A surface that mixes arginines with methionine, alanine and glycine poses two chemical problems at once. Its charged groups and exposed backbone need polar partners or continued access to water, while its nonpolar patches offer little until something fits closely against them. Such a surface, made of helix, loop and a little strand, was the site in question on the reductase component of 4-hydroxyphenylacetate 3-monooxygenase from Actinomycetes.

The target had this sequence: MAGFATGVIVLTVRDGRDDHGVTVSSFLSVSADPPTVLASLTTTSYLAEVLTRRDRWAATILSAGQRALAGRFAMSGRPGARVLLAAEPHHRGTASDALILDGGVAAFECATRDRVPAGDHTLFIADVLAIDPAPSAPAPLLRVNHRYVTPEPR

The starting design, a three-helix minibinder of 69 residues, had this one: SIYDNGEMTPEKAAWNKEDLSEWSKPMLEASIEKLRRQLASGKLSPKRRRFEEAALQFAEEALAELNAQ

Predicted starting complex, target first:
């Protein structure tokens, strides 16, 4: 698995007065019609627990310049997303009410349609409510061999 | 994520130090407060407690280095 290259995504969700977020590599497009995405989370993780009771969330696909943000949202013991983003460009998604990080490759606002147990993980299959494309199409942040990397220059 | 098993390895230790070096004082203080609350809760398995104690030590070291500047 370590040699499998992936994008890097921050999932965010609003839970009452709190905003939570986590860095994952387990986010993918499933269908164009209807527009459908999937996120896979460890069933016992805090974000998976929140998503059992909150249906709307967002996914920001990180750009190559956002390695520091990827680390913040991956750290065990991290504070809430508002603290992590206090000095970072972001906005609240109107469809999901979740925080969306600015400057990524793209952002998706999602509503969970199905939750599927898959071993020690739960798959969250979701309808796409809104897409926030990057106007400049920045290079994506990648992860391979347990490391964050950027695409090679052409 | 690859960091959910509760065991602090040398690779995770190096990774945590690199990531924490960019954190602001408010982020470090909030993290330390949260980790201390979790460790005081009595709800952590022995393996998870060891992992959280290591994370707290790294966050406290990062804050101490920031304050020494």
């Amino acid at each position: 698995m370590a040699g499998f290259a992936t994008g890097v995504i921050v999932l965010t969700v609003r839970d009452g007065r709190d905003d939570h977020g986590v860095t994952v590599s387990s986010f993918l497009s499933v269908s164009a019609d209807p527009p459908t995405v999937l996120a896979s989370l460890t069933t016992t993780s805090y974000l998976a627990e929140v998503l059992t009771r909150r249906d709307r969330w967002a996914a920001t696909i990180l750009s190559a310049g956002q390695r520091a943000l990827a680390g913040r949202f991956a750290m065990s013991g991290r504070p809430g997303a508002r603290v992590l983003l206090a000095a970072e460009p972001h906005h609240r998604g109107t469809a999901s009410d979740a925080l969306i990080l600015d400057g990524g490759v793209a952002a998706f606002e999602c509503a969970t349609r199905d939750r599927v147990p898959a071993g020690d993980h739960t798959l969250f299959i979701a309808d796409v409510l809104a897409i926030d494309p990057a106007p400049s199409a920045p290079a994506p942040l990648l992860r391979v061999n347990h490391r964050y990397v950027t695409p090679e220059p052409r | 994520s690859i960091y959910d098993n509760g065991e602090m390895t040398p690779e995770k230790a190096a990774w945590n130090k690199e990531d924490l070096s960019e954190w602001s004082k408010p982020m470090l203080e909030a993290s330390i407060e949260k980790l201390r609350r979790q460790l005081a809760s009595g709800k952590l398995s022995p393996k998870r407690r060891r992992f959280e104690e290591a994370a707290l030590q790294f966050a406290e070291e990062a804050l101490a280095e920031l304050n020494a500047q």

Nothing was measured in the laboratory; all structures and binding effects were computational predictions. A script chose each mutation and applied it to the incumbent, the best design so far, which gave way only to a mutant predicted to be better.

The first mutant carried Leu35→Phe in the binder's second helix, where leucine had rested against target Gly77. Predicted affinity fell sharply relative to the incumbent, and the mutant could not be placed reliably on the target. Packing against glycine means lying close to backbone, which may have left no room for a rigid ring.

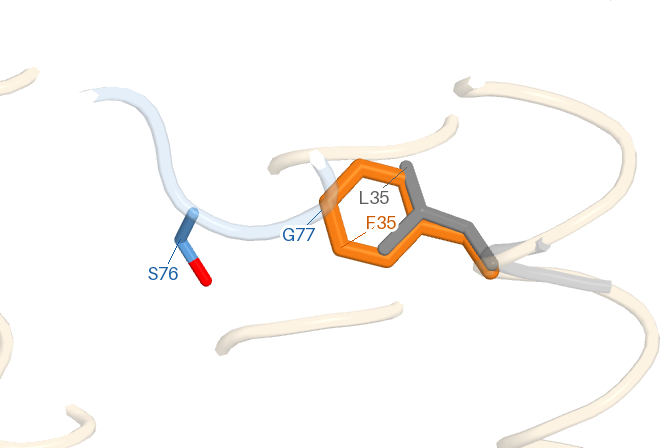
Leu35→Phe is laid onto the earlier design's pose, with the old side chain gray, the new one orange, and target Ser76 and Gly77 blue. Each close-up shows one of several predicted models, with close polar atoms joined by dashes; the description keeps to bonds found in a majority of the models.

Tyr3→Gly removed a ring from the binder's N-terminal loop that had only grazed target Arg143. I'd call it neutral for predicted binding, and the incumbent stayed. The binder shifted, its new glycine brushing target Val22 and Thr23 and its Asp19 leaving target Met75. The tyrosine had apparently contributed little.

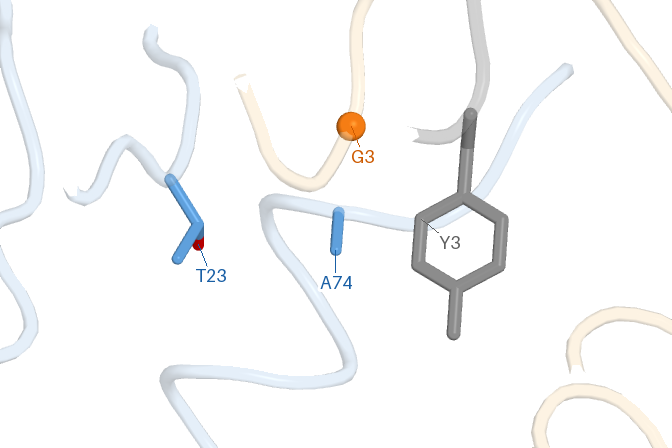
Tyr3→Gly is shown with target Thr23 and Ala74, the old binder laid onto the new pose.

Glu18→His altered a first-helix residue that had made only glancing contact with target Arg67. In models of the complex, the mutant bound far less favorably than the incumbent. No dependable binding arrangement emerged, and the glutamate's slight contact did not explain so large a loss.

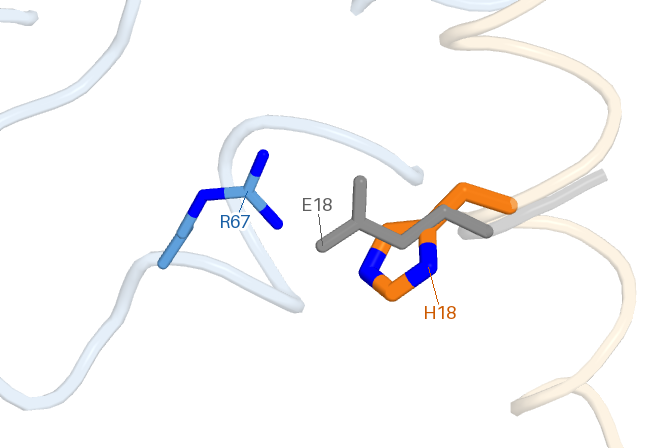
Glu18→His is shown beside target Arg67.

Lys34→Glu reversed a charge in the second helix, where lysine had hydrogen-bonded to the backbone of target Arg78. With this mutation, modelled binding appeared diminished. The binder moved, and the glutamate merely skimmed target Gly77 and Arg78. A carboxylate cannot donate a hydrogen bond to a backbone carbonyl as lysine can, which probably mattered more than any attraction to nearby arginines.

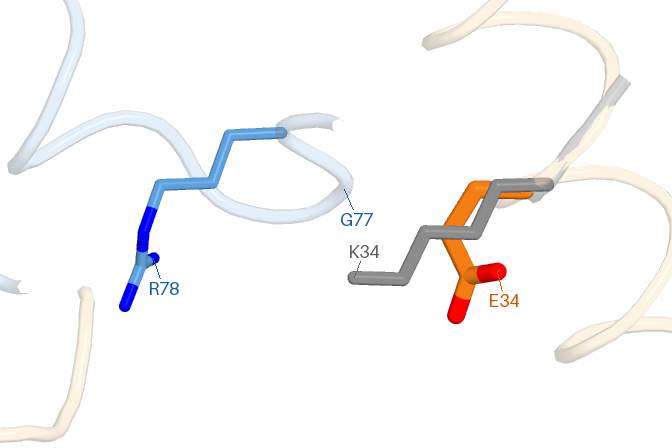
Lys34→Glu is shown with target Gly77 and Arg78.

Leu35→His returned to the binder leucine that lay against target Gly77. Computed affinity dropped far below the incumbent's, and the binder's position became uncertain. A polar ring had now fared as poorly as a nonpolar one, suggesting that the branched aliphatic shape of leucine suited this piece of backbone.

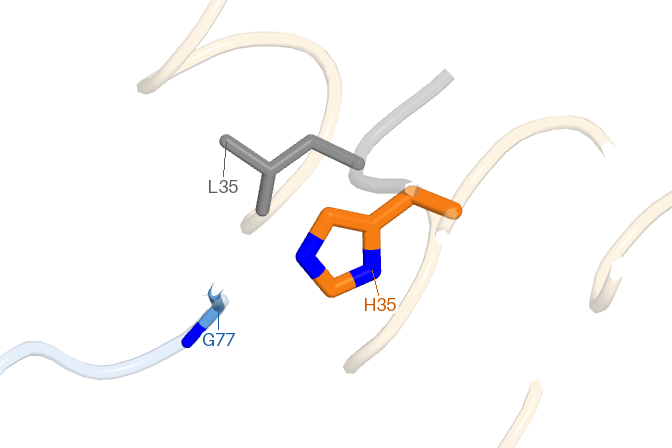
Leu35→His is shown next to target Gly77.

Ala30→Ile enlarged a second-helix residue whose methyl group had met target Pro79. On the predictions, I'd call it a loser for binding by a wide margin. The models settled on no convincing complex. Alanine probably let the helix approach the proline ring more closely than a bulky, β-branched side chain could.

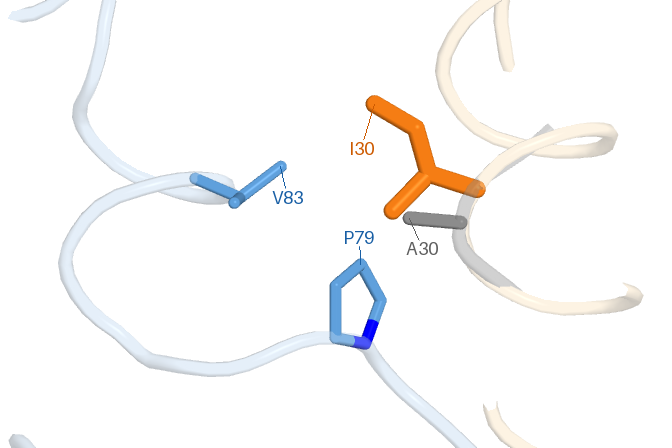
Ala30→Ile is shown with target Pro79 and Val83.

Asp19→Ile replaced a first-helix acid that had formed a salt bridge with target Arg67 and touched target Met75. In the modelled complex, this mutant bound more favorably than the incumbent, and took its place. The isoleucine lay against target Gly71 and Met75. Covering that nonpolar patch seemingly outweighed the lost salt bridge, which is plausible because surface ion pairs often gain little over separately hydrated charges.

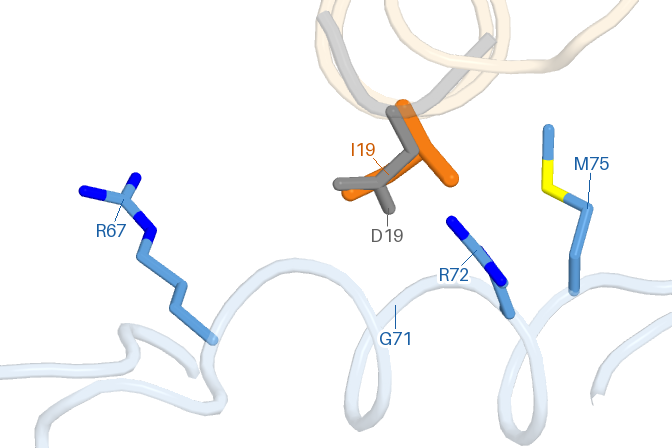
Asp19→Ile is shown among target Arg67, Gly71, Arg72 and Met75.

Ile19→His then put an imidazole in place of the isoleucine covering target Gly71 and Met75. In its presence, predicted binding appeared greatly diminished, so isoleucine was retained. There was no trustworthy pose from which to read a cause, and the result spoke only for histidine among the neighbors it had in this sequence.

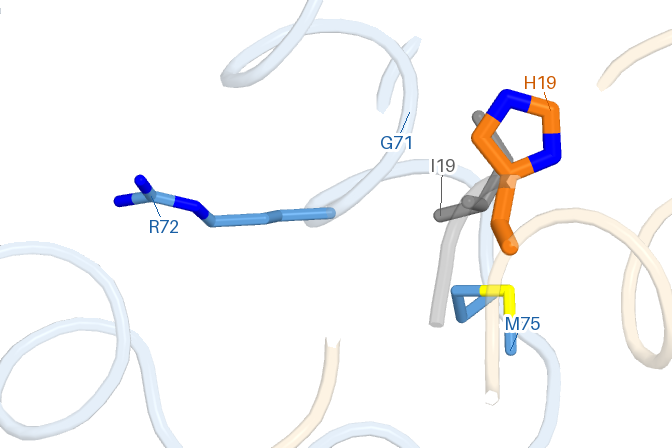
Ile19→His is shown with target Gly71, Arg72 and Met75.

Trp15→Phe shrank an aromatic residue of the first helix that had lain across target Ala74 and Met75. Predicted affinity decreased relative to the incumbent. The phenylalanine leaned on target Tyr148 instead, and the likely explanation was that its smaller ring could not cover the patch that the indole had spanned.

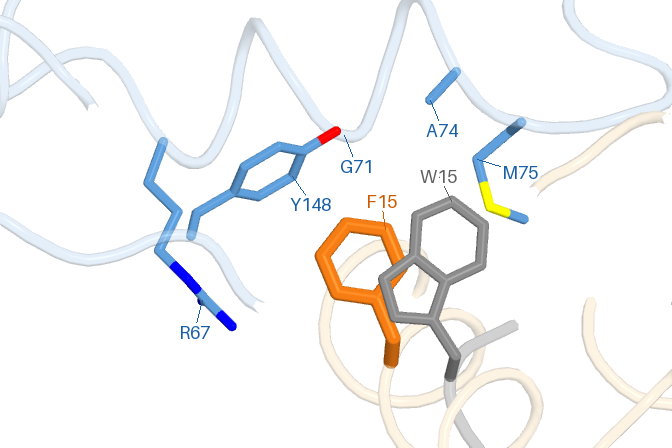
Trp15→Phe is shown among target Arg67, Gly71, Ala74, Met75 and Tyr148.

Glu22→Leu removed another first-helix acid, one that had packed against target Ala68 and Arg72 and formed a salt bridge with that arginine. I'd call this a heavy loser for computed binding. The leucine kept no lasting contact with the target. Glutamate had probably served twice over, packing with its methylenes while pairing its charge, and leucine replaced neither function.

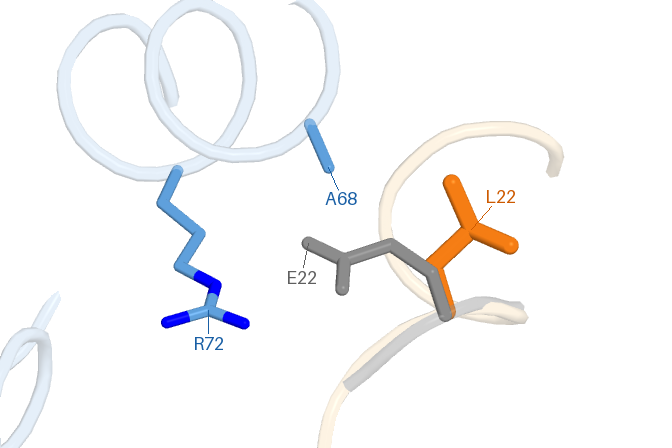
Glu22→Leu is shown with target Ala68 and Arg72.

Asn16→Arg lengthened a first-helix side chain that had touched target Met75. In models of the complex, the mutant bound more favorably, and it became the incumbent, carrying Ile19 with it. The arginine preserved the methionine contact and hydrogen-bonded to both the backbone and the side chain of target Ser76. Its length presumably let the aliphatic stem lie along the methionine while the guanidinium reached acceptors beyond the range of asparagine.

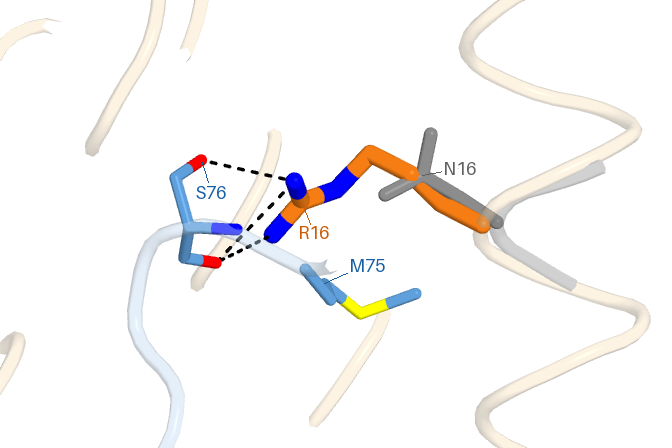
Asn16→Arg is shown with target Met75 and Ser76.

Ile19→His came up again, once more replacing the side chain that sat on target Gly71 and Met75. With the histidine present, predicted binding appeared enhanced, and the mutant became the incumbent. Binder His19 packed against target Arg67, Gly71 and Tyr148. Packing was also gained between binder Tyr3 and target His146, binder Trp15 and target Gly71, and binder Glu22 and target Arg72.

This mutant differed from the earlier histidine mutant only in having arginine rather than asparagine at position 16, about one helical turn away. The arginine's hydrogen bonds may have held the helix where the imidazole could fit. Whatever the mechanism, the predicted worth of one side chain had depended on its neighbor.

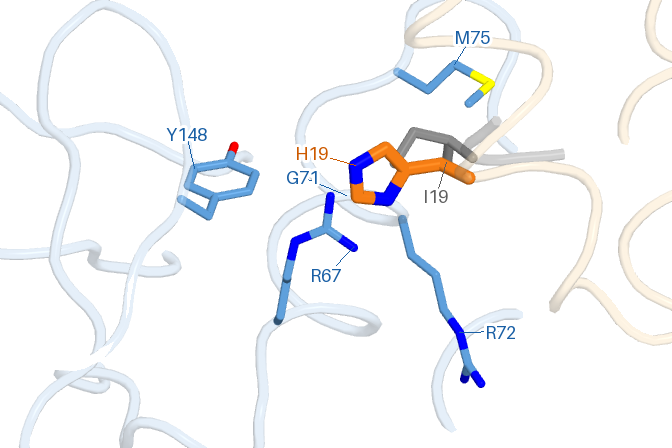
Ile19→His is shown among target Arg67, Gly71, Arg72, Met75 and Tyr148.

Ile2→Leu exchanged isomers in the N-terminal loop, where isoleucine had leaned on target His146. Computed affinity roughly matched that of the incumbent, which was kept. The leucine found no stable partner, so the original contact had probably been worth little.

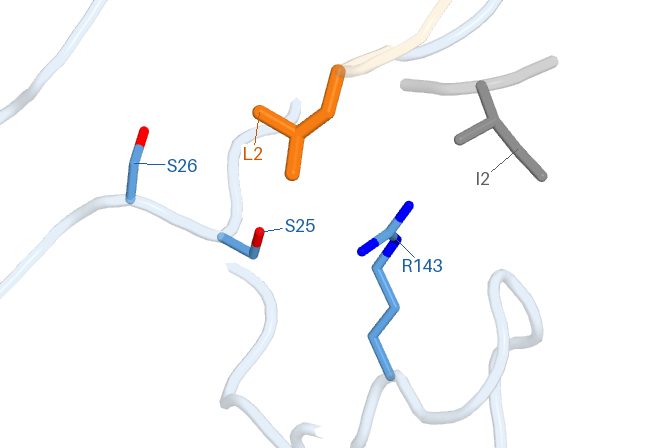
Ile2→Leu is shown with target Ser25, Ser26 and Arg143, the old binder laid onto the new pose.

Asp4→Tyr, in the same loop, replaced an acid that had rested on target Ser76. I'd call it neutral for modelled binding, and it was not carried forward. The tyrosine held no persistent contact, and binder Tyr3 lost its packing against target His146. That both losses were tolerated suggested a loosely attached loop.

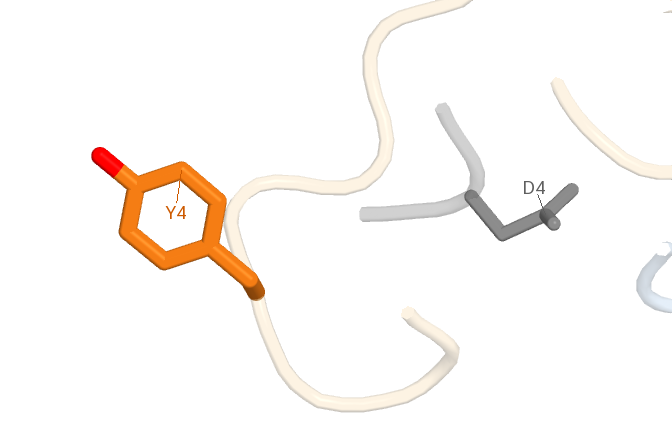
Asp4→Tyr is shown with the old binder laid onto the new pose and no target residue near enough to draw.

Arg16→Leu substituted plain hydrocarbon for the arginine that had lain along target Met75 and hydrogen-bonded to target Ser76. In the computed complex, the mutant bound far less favorably than the incumbent. Leucine still touched the methionine, but the hydrogen bonds were gone, as was the packing of binder Tyr3 on target His146. Since asparagine, leucine and arginine all reached the methionine, the advantage of arginine most likely came from its bonds to the serine.

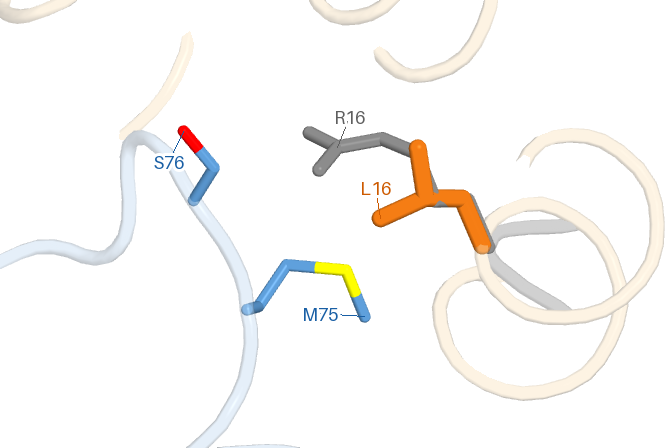
Arg16→Leu is shown with target Met75 and Ser76.

Glu18→Ser shortened a first-helix residue that by now formed a salt bridge with target Arg67. With serine present, predicted binding appeared essentially unaffected, and the incumbent remained. The serine made no regular contact with the target. The salt bridge thus seemed dispensable, and the earlier loss at this position may have reflected something about histidine, or the sequence around it, more than the missing charge.

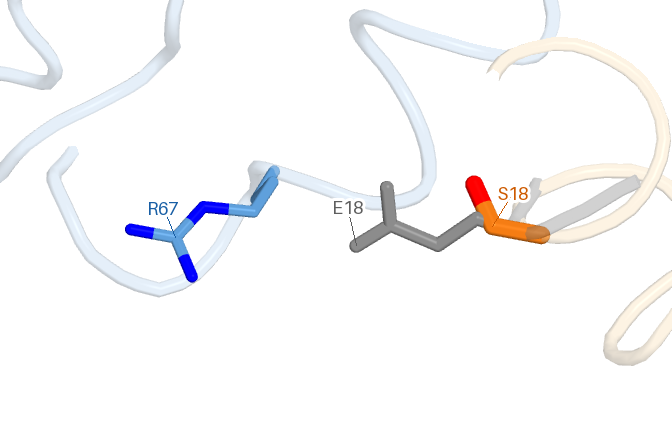
Glu18→Ser is shown beside target Arg67.

Tyr3→Phe took the hydroxyl from a loop tyrosine that had packed against target His146 and hydrogen-bonded to its backbone. Predicted affinity was about level with the incumbent's, and tyrosine stayed. The phenylalanine did not engage the target consistently. As with glycine earlier, the position appeared to count for little, even with a hydrogen bond at stake.

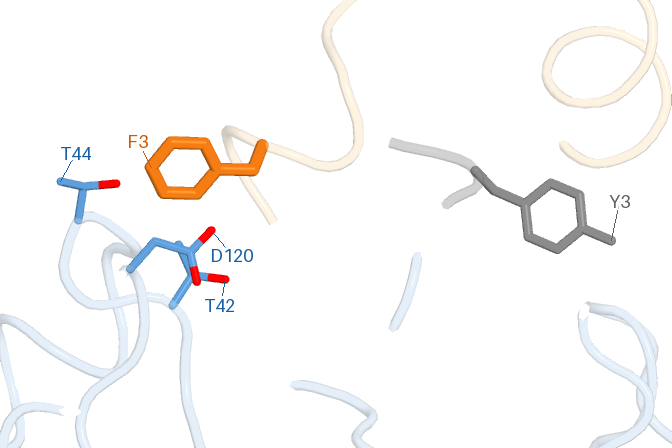
Tyr3→Phe is shown with target Thr42, Thr44 and Asp120, the old binder laid onto the new pose.

Asp4→Leu placed an aliphatic group where the loop aspartate had met target Ser76. I'd call it neutral for expected binding, and the incumbent stood. Leucine found no steady hold, and binder Tyr3 again stopped packing on target His146. Acidic, aromatic and aliphatic residues had performed alike here, probably because the position lay at the fringe of the interface.

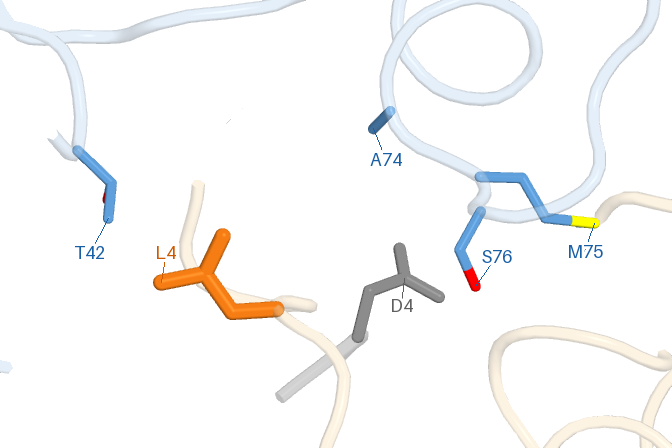
Asp4→Leu is shown with target Thr42, Ala74, Met75 and Ser76.

Ser31→Asn enlarged a second-helix residue that had hydrogen-bonded to the backbone of target Gly77. In models of the complex, the mutant bound less favorably than the incumbent. Asparagine kept the hydrogen bond, while binder Lys34 gained packing against target Gly77 and binder Tyr3 lost it against target His146. These contacts gave no clear explanation, although the smaller serine may have made the same bond with less strain.

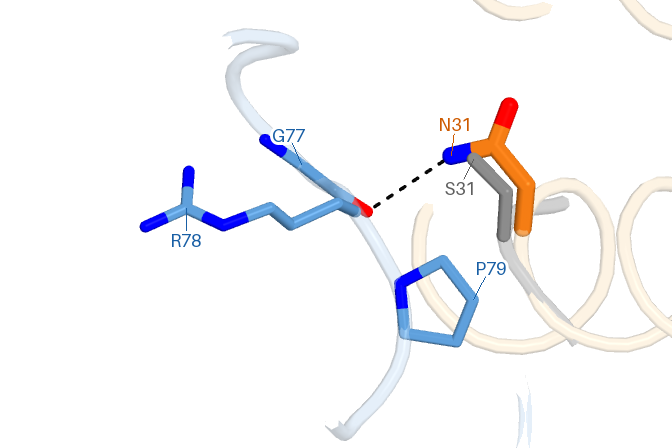
Ser31→Asn is shown with target Gly77, Arg78 and Pro79.

The best design overall therefore differed from the start by Asn16→Arg and Asp19→His, the latter reached by way of isoleucine. It was predicted to bind far better than the starting design, and its interface was modelled with confidence.

Its sequence was: SIYDNGEMTPEKAAWRKEHLSEWSKPMLEASIEKLRRQLASGKLSPKRRRFEEAALQFAEEALAELNAQ

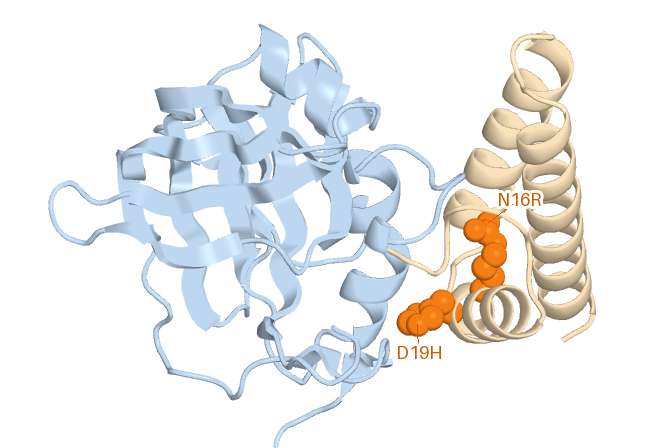
The whole final complex is shown with the target pale blue, the binder pale orange, and the side chains that differ from the start as orange spheres.

The predictions favored a binder whose first helix covered the target from Gly71 to Met75 and made polar bonds at the edges of that patch. On the binder, this meant a broad indole at position 15, a long hydrogen-bond donor at 16 reaching target Ser76, and a glutamate at 22 paired with target Arg72. Position 19 did better packing on target Gly71 than forming a salt bridge, with histidine preferred to isoleucine only alongside binder Arg16. Binder Leu20 and Trp23 also lay against target Met75, and binder Met27 against target Arg72, Val83 and Leu84, but their importance went untested.

Along the second helix, the predictions favored a close fit to the target loop from Gly77 to Pro79, supplied by a small Ala30, hydrogen bonds to target backbone from Ser31 and Lys34, and an aliphatic Leu35. The changes to avoid were added bulk at binder positions 30 and 31, an acid at 34, rings at 35, leucine at 16 or 22, and, in the one setting tried, histidine at 18. Binder positions 2 to 4 and the salt bridge from Glu18 gave up contacts with little predicted effect, so a visible contact was not in itself evidence that this target required it.